Scientist: The target is a DUF6894 family protein from an uncultured Sphingomonas species: MARFYFHLLERGPTFEDHDGIELIDLDAARQQAICSASAVIGAELESGELCVGCRVDITNIAGKTFATVPIKETVKIDAGLRD

The starting binder is: QMLAFLEKFAKEGFKDIYEKLLEIYEKVKSGKISSKEEMKKVFKTIKSIFKQLFEKLKKEGKDEKEAREEVRSKRRFFMFQVALLINQ

Structure prediction before any mutation:
């Protein structure tokens, strides 16, 4: 178990997570970031918006970055092959 | 801290925005809002609240492009924090 912190980074301000979440390992933390970012992307896409430059940095309390999850990678894009 | 983020709205003269967002945050943190369907409904409410903030900023004379970018960034952060709480 470890406490992971999920910071949302954009072109402008950085929004820090000061609470964190207790999770079993880094794989669980990556999944949490993906699930939560996907929910926000879905809501923004309903309004025709997408932050392609946004990412989530996963850190410990000391600020050491274990992983970076670009928000655009939280969705799977199916080409669909519509000519 | 989330409370510090929310309190800035009251300090900037947007007490109604602060109160509405705080109510949502407390319901989510306490588990009263915990399902994916409830999250979708609350996201619609959050969008409406931030649209009200956008209109207030425009009435105060803030540049429309700057107001839109500020609102989008803060809305996205708040939604992300809500999602983190619900998905944990």
């Amino acid at each position: 178990m470890a406490r992971f912190y999920f910071h949302l980074l954009e072109r402008g301000p950085t929004f820090e997570d000061h609470d964190g979440i207790e999770l079993i390992d880094l794989d669980a933390a990556r999944q949490q970031a993906i699930c939560s970012a996907s929910a926000v992307i879905g809501a923004e896409l309903e309004s025709g918006e997408l932050c392609v430059g946004c990412r989530v940095d996963i850190t410990n309390i000391a600020g050491k970055t274990f992983a970076t999850v670009p928000i655009k990678e939280t969705v799977k894009i199916d080409a669909g092959l519509r000519d | 801290q989330m409370l510090a983020f929310l309190e800035k709205f009251a300090k900037e003269g947007f007490k109604d925005i602060y109160e509405k967002l705080l109510e949502i945050y407390e319901k989510v943190k306490s588990g009263k809002i915990s399902s994916k369907e409830e999250m979708k409904k609350v996201f619609k409410t959050i969008k409406s609240i931030f649209k009200q903030l956008f209109e207030k900023l425009k009435k105060e004379g803030k540049d429309e492009k700057e107001a839109r970018e500020e609102v989008r960034s803060k809305r996205r952060f708040f939604m992300f924090q809500v999602a983190l709480l619900i998905n944990q």

Colleague: All structures and binding changes here come from a computational model, not from measurement.

Scientist: Does R75L undermine what the starting design already does well?

Colleague: Yes, the prediction is that it badly undermines it. Binder R75, on helix 4, forms salt bridges with target E44 and E49. Leucine has no charge to offer them, and the model can no longer place the binder reliably, suggesting that this pairing anchors it.

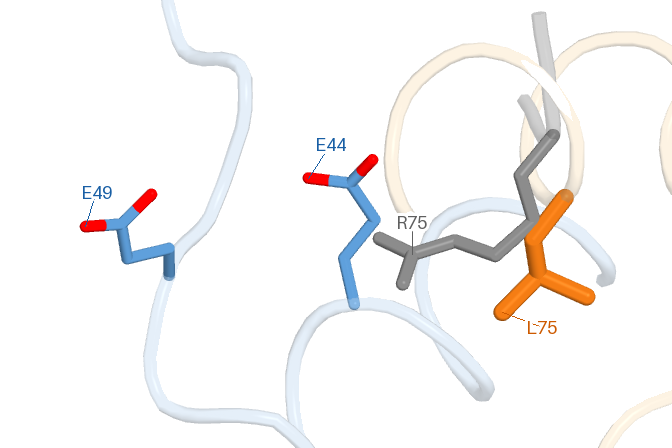
R75L is shown near target E44 and E49, with the old side chain gray, the new one orange and target residues blue. The close-ups each come from a single predicted structure, whose polar contacts are dashed; the text counts only contacts that most of the models share.

Scientist: How does K47Y/R72A/F80L compare with the incumbent, our best design so far?

Colleague: It probably matches it, so the starting design stays. Tyrosine 47 trades lysine's salt bridge to target E46 for a hydrogen bond to E49, while alanine 72 gives up arginine's bridge to E49. Leucine 80 keeps target S36 and V40, leaves F6, A37 and V56, and reaches L8. Gains and losses may be cancelling.

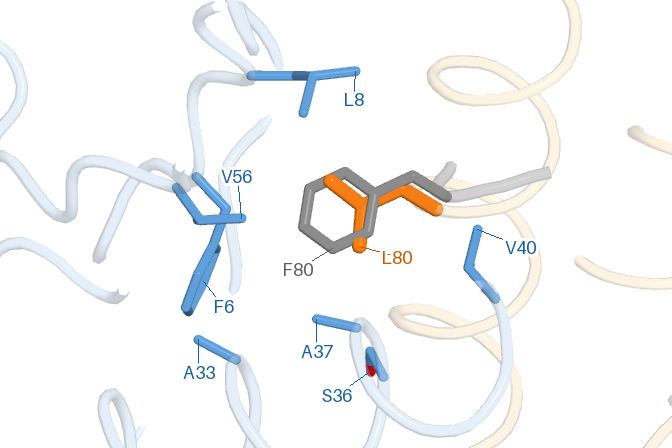
F80L is shown among target F6, L8, S36, A37, V40 and V56.

Scientist: Suppose R76V is introduced. What happens to binding?

Colleague: It would probably weaken. Binder R76, on helix 4, lies against target L8, C51 and C54 and forms salt bridges with E10 and E44. Valine only touches E44. Binder R72 also switches its bridge from E49 to E10, which apparently cannot replace arginine's reach and charge at 76.

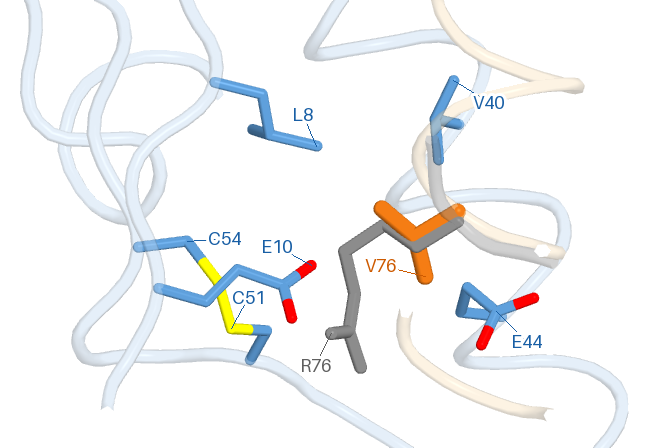
R76V is shown with target L8, E10, E44, C51 and C54.

Scientist: Does R72A/S73P/R76F reduce the binder's hold?

Colleague: Yes, the predicted hold drops sharply, and no dependable bound arrangement emerges. The swaps remove the arginines pairing with target E10, E44 and E49, along with serine's hydrogen bond to E10. Proline may also distort helix 4, but the blame can't be apportioned.

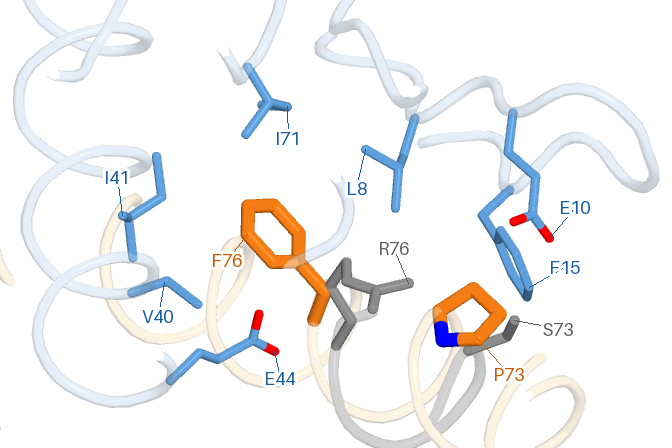
R76F and S73P are shown near target L8, E10, F15 and E44.

Scientist: Does F80L alone bind more tightly than the incumbent?

Colleague: Yes, it is predicted to bind more tightly and becomes the incumbent. Leucine again sits against target L8, S36 and V40, and binder F77 gains contact with L8 and E16. Losing the bulky ring may let helix 4 settle better. This also suggests that K47Y and R72A together offset the benefit earlier.

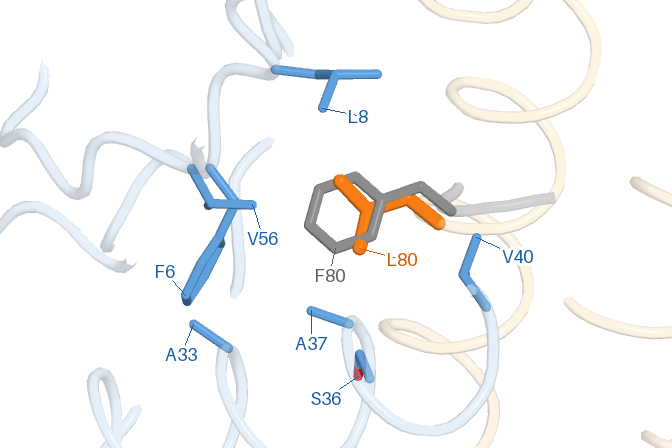
F80L is shown with target F6, L8, S36, A37, V40 and V56.

Scientist: Does F77M undermine that design?

Colleague: Yes, severely, in the model. The binder's phenylalanine covers target L8, F15 and E16, whereas methionine retains only F15, and binder K74 slips off F15 too. A flexible chain seems a poor substitute for a broad ring here.

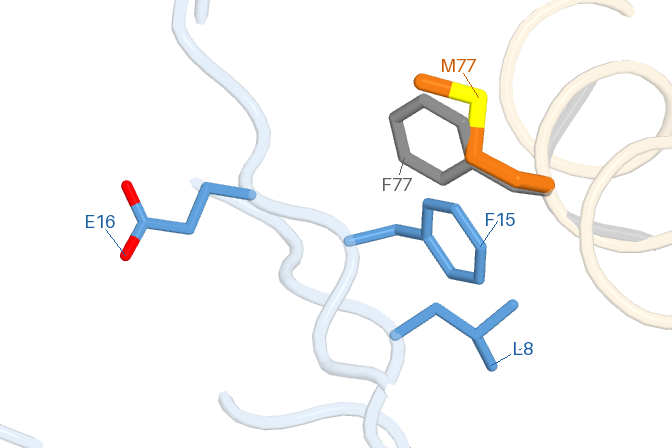
F77M is shown beside target L8, F15 and E16.

Scientist: How do you rate K47V against the incumbent?

Colleague: It probably underperforms. From helix 3, binder K47 forms a salt bridge with target E46 and hydrogen bonds with S47 and the backbone of A43. Valine, short and nonpolar, can make none of these and merely grazes S47.

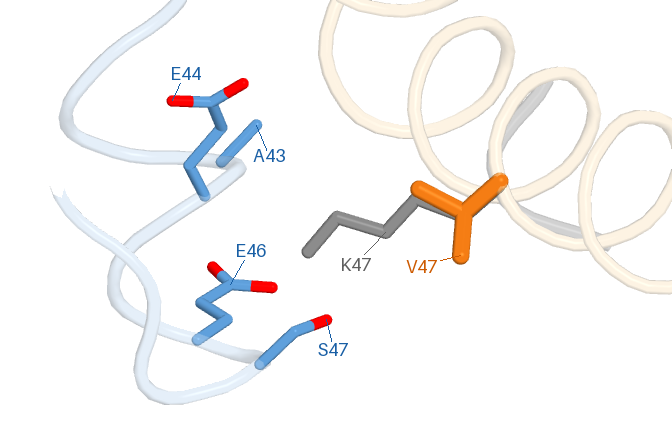
K47V is shown near target A43, E46 and S47.

Scientist: What would happen with K74Q/F77W/N87L?

Colleague: Binding would likely improve, and this variant takes over as incumbent. Tryptophan 77 keeps target L8, F15 and E16 and extends to D17. Leucine 87 exchanges asparagine's hydrogen bond to target S36 for packing against C35, while glutamine 74 touches F15 less than lysine does. The larger ring is a plausible contributor, but no swap is isolated.

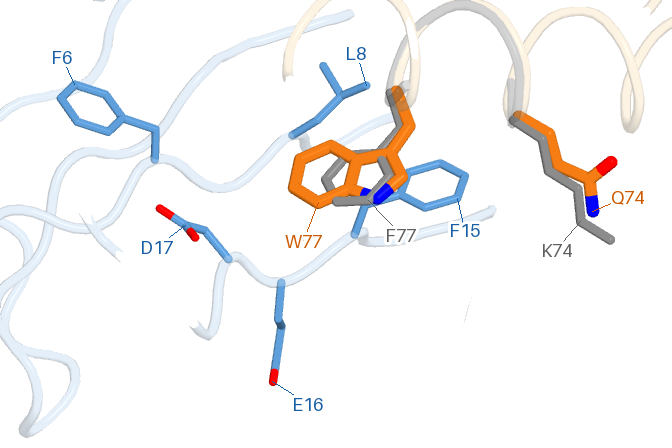
F77W and K74Q are shown with target L8, F15, E16 and D17.

Scientist: Does S73W loosen the hold?

Colleague: Yes, the modelled hold is much reduced. Tryptophan reaches target L8 and C54 but loses serine's hydrogen bond to E10. The salt bridges from binder R72 to target E49 and binder R76 to target E10 vanish, and binder E69 ends up near the like-charged E10. The bulk seems to disrupt the surrounding charge pairs.

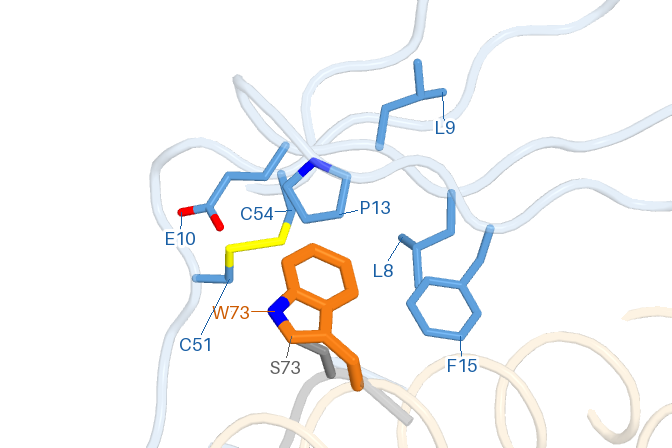
S73W is shown among target L8, E10, F15 and C54.

Scientist: Is Q1E/Q74R/A83H a tighter binder than the incumbent?

Colleague: No, it is predicted to bind less tightly. Histidine 83 keeps alanine's contact with target S36, adding a hydrogen bond to it and packing against C35 and A39. Position 74 still only skims target F15. Glutamate 1 loosens glutamine's contact with target D19 and might repel it, but the contacts don't clearly explain the decline.

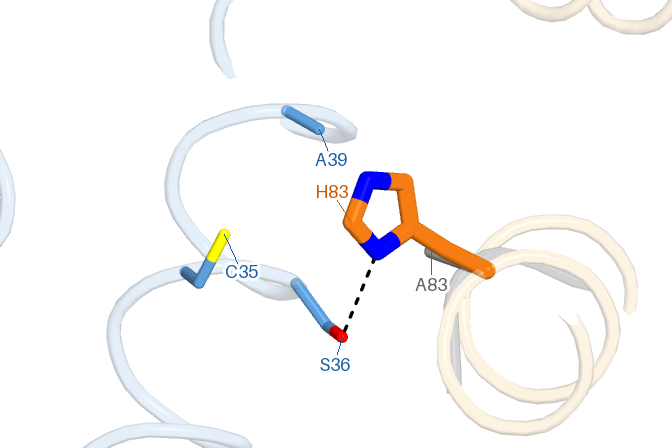
A83H is shown beside target C35, S36 and A39.

Scientist: Does R72W/S73G/Q88V undermine the incumbent's interface?

Colleague: Yes, it is expected to. Tryptophan 72 still touches target E49 but cannot form arginine's salt bridge, and glycine 73 loses the hydrogen bond to target E10. Position 88, at the binder's tail, remains marginal. Either polar loss could matter, as could glycine's tendency to destabilize helices.

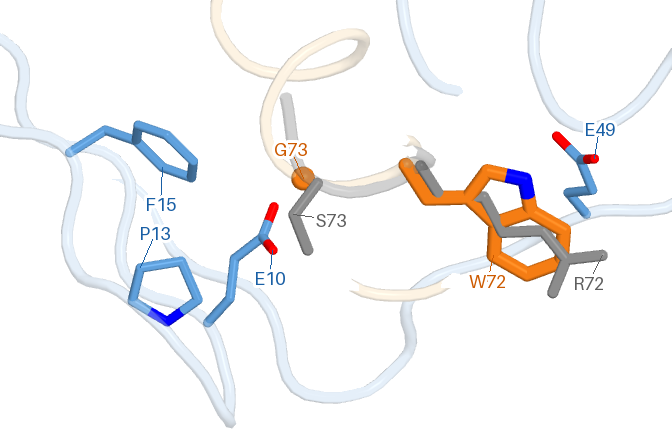
S73G and R72W are shown with target E10, F15 and E49.

Scientist: How does W77L measure up?

Colleague: It probably falls far below the incumbent. Tryptophan spans target L8, F15, E16 and D17, while leucine reaches only F15. Methionine shows the same retreat, so hydrophobicity alone appears insufficient without an aromatic face.

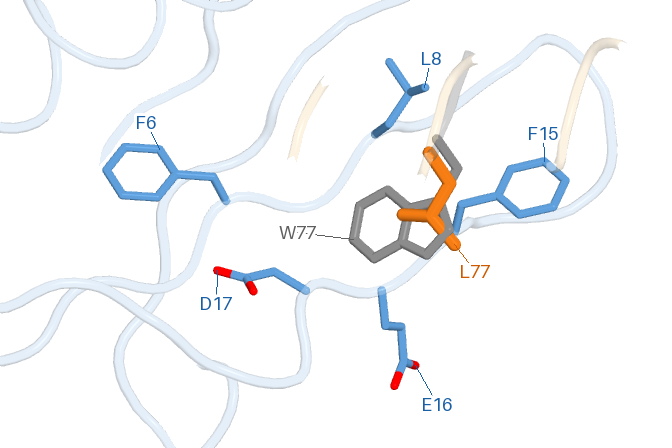
W77L is shown near target L8, F15, E16 and D17.

Scientist: Suppose we introduce S73Q/Q81N/Q88M. What follows?

Colleague: Binding would probably weaken greatly. Glutamine 73 touches target E10, P13 and F15 without serine's hydrogen bond, and binder E69 again approaches E10. Asparagine 81 loses faint contacts with target F6 and D17, while methionine 88 settles against I21. Position 73 is a suspect, given S73W, though these swaps can't be separated.

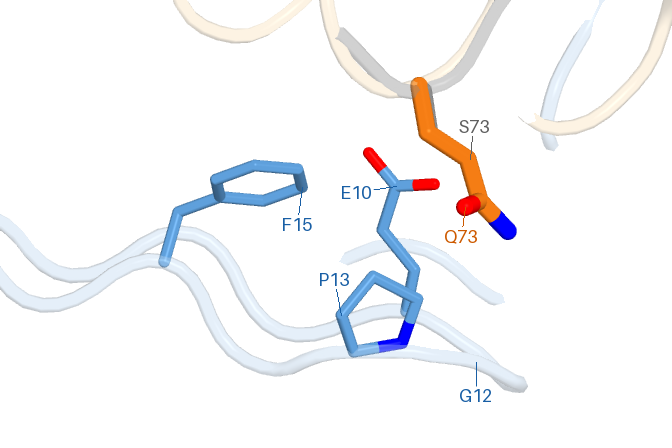
S73Q is shown beside target E10, P13 and F15.

Scientist: Does L80H reduce the hold on the target?

Colleague: Yes, drastically, according to the prediction, which yields no trustworthy pose. Leucine nestles against target L8, S36 and V40. That largely nonpolar site probably offers too few partners for histidine's polar nitrogens.

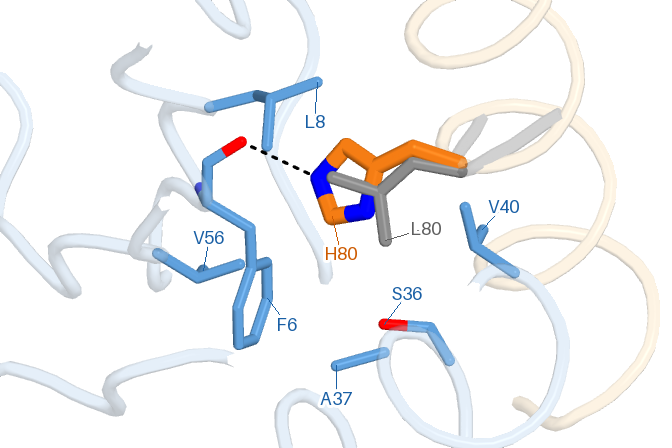
L80H is shown among target L8, S36 and V40.

Scientist: Does the Q81E variant bind more tightly?

Colleague: No, less tightly in the model. Glutamine, on helix 4, just brushes target F6 and D17. Glutamate puts negative charge near target D17 and D19, so repulsion is the likely cost. Binder K47 also loses its hydrogen bond to target S47.

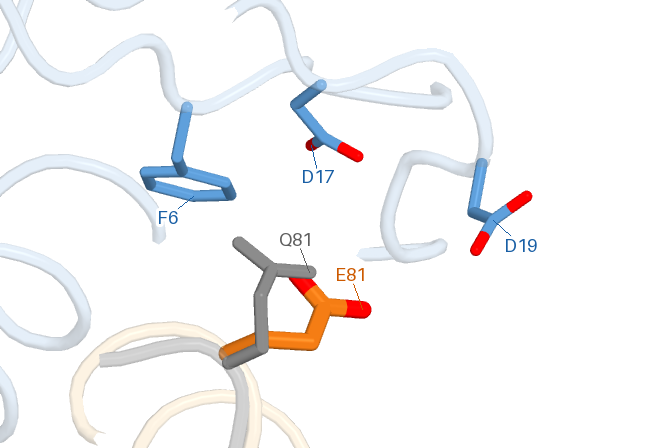
Q81E is shown near target F6, D17 and D19.

Scientist: Does Q1S undermine what the incumbent does well?

Colleague: No, it is predicted to build on it and becomes the new incumbent. At the binder's N-terminus, glutamine rests against target D19, whereas serine only grazes H18 and D19. However, binder M2 gains a backbone hydrogen bond to D19, perhaps because the smaller neighbour makes room.

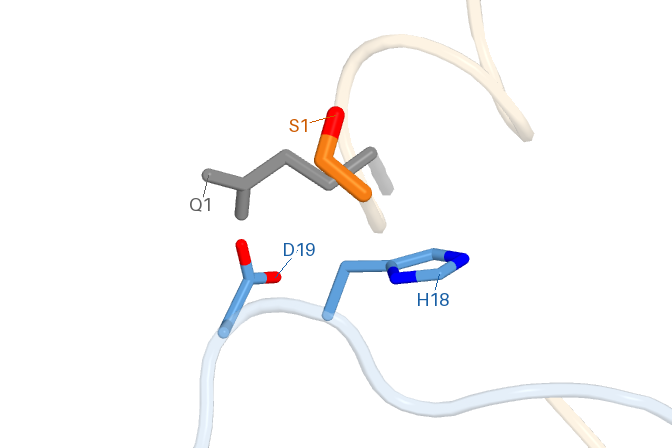
Q1S is shown beside target H18 and D19.

Scientist: How does L80V compare with that incumbent?

Colleague: It probably performs far worse, with no convincing bound structure. Valine is nonpolar, but it may be too short to fill leucine's place between target L8, S36 and V40, and it suits a helix less well.

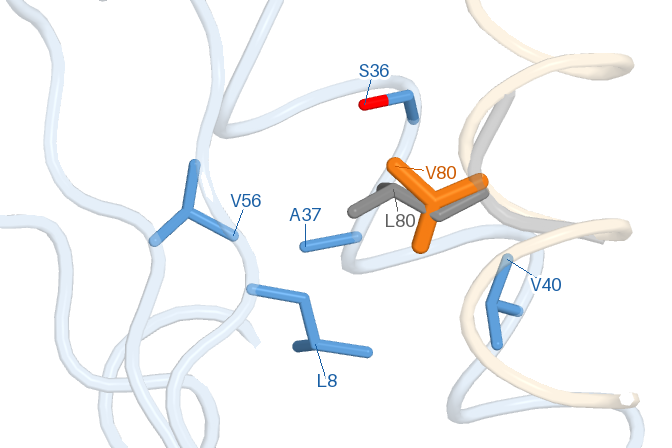
L80V is shown with target L8, S36 and V40.

Scientist: Which design is best overall?

Colleague: The one carrying Q1S/K74Q/F77W/F80L/N87L. It is predicted to bind far better than the start, with a confidently modelled interface: SMLAFLEKFAKEGFKDIYEKLLEIYEKVKSGKISSKEEMKKVFKTIKSIFKQLFEKLKKEGKDEKEAREEVRSQRRWFMLQVALLILQ

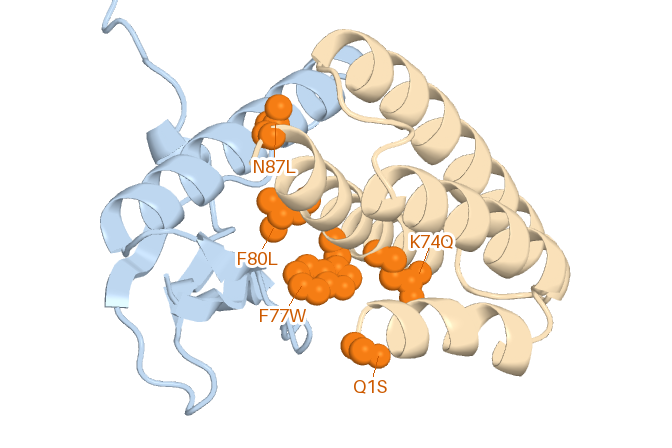
The final complex is shown with the target pale blue, the binder pale orange and the side chains that differ from the start as orange spheres.

Scientist: What does this target want from a binder?

Colleague: The predictions favor a helix 4 that combines positive charge with well-fitted packing. Binder R75 and R76, supported by R72, pair with target E10, E44 and E49, and a small serine at 73 hydrogen-bonds to E10. Position 77 wants an aromatic ring across target L8 and F15. Position 80 prefers leucine, tolerates phenylalanine and fares very poorly with valine or histidine.

On helix 3, the predictions favor lysine over valine at 47, beside target E46 and S47, and serine at position 1 appears to help the backbone reach target D19. Binder M39, F43, M79 and L84 add nonpolar packing, though no variant tests them. Avoid stripping the arginines, putting bulk at 73, dropping the ring at 77, or placing negative charge near target D17 and D19.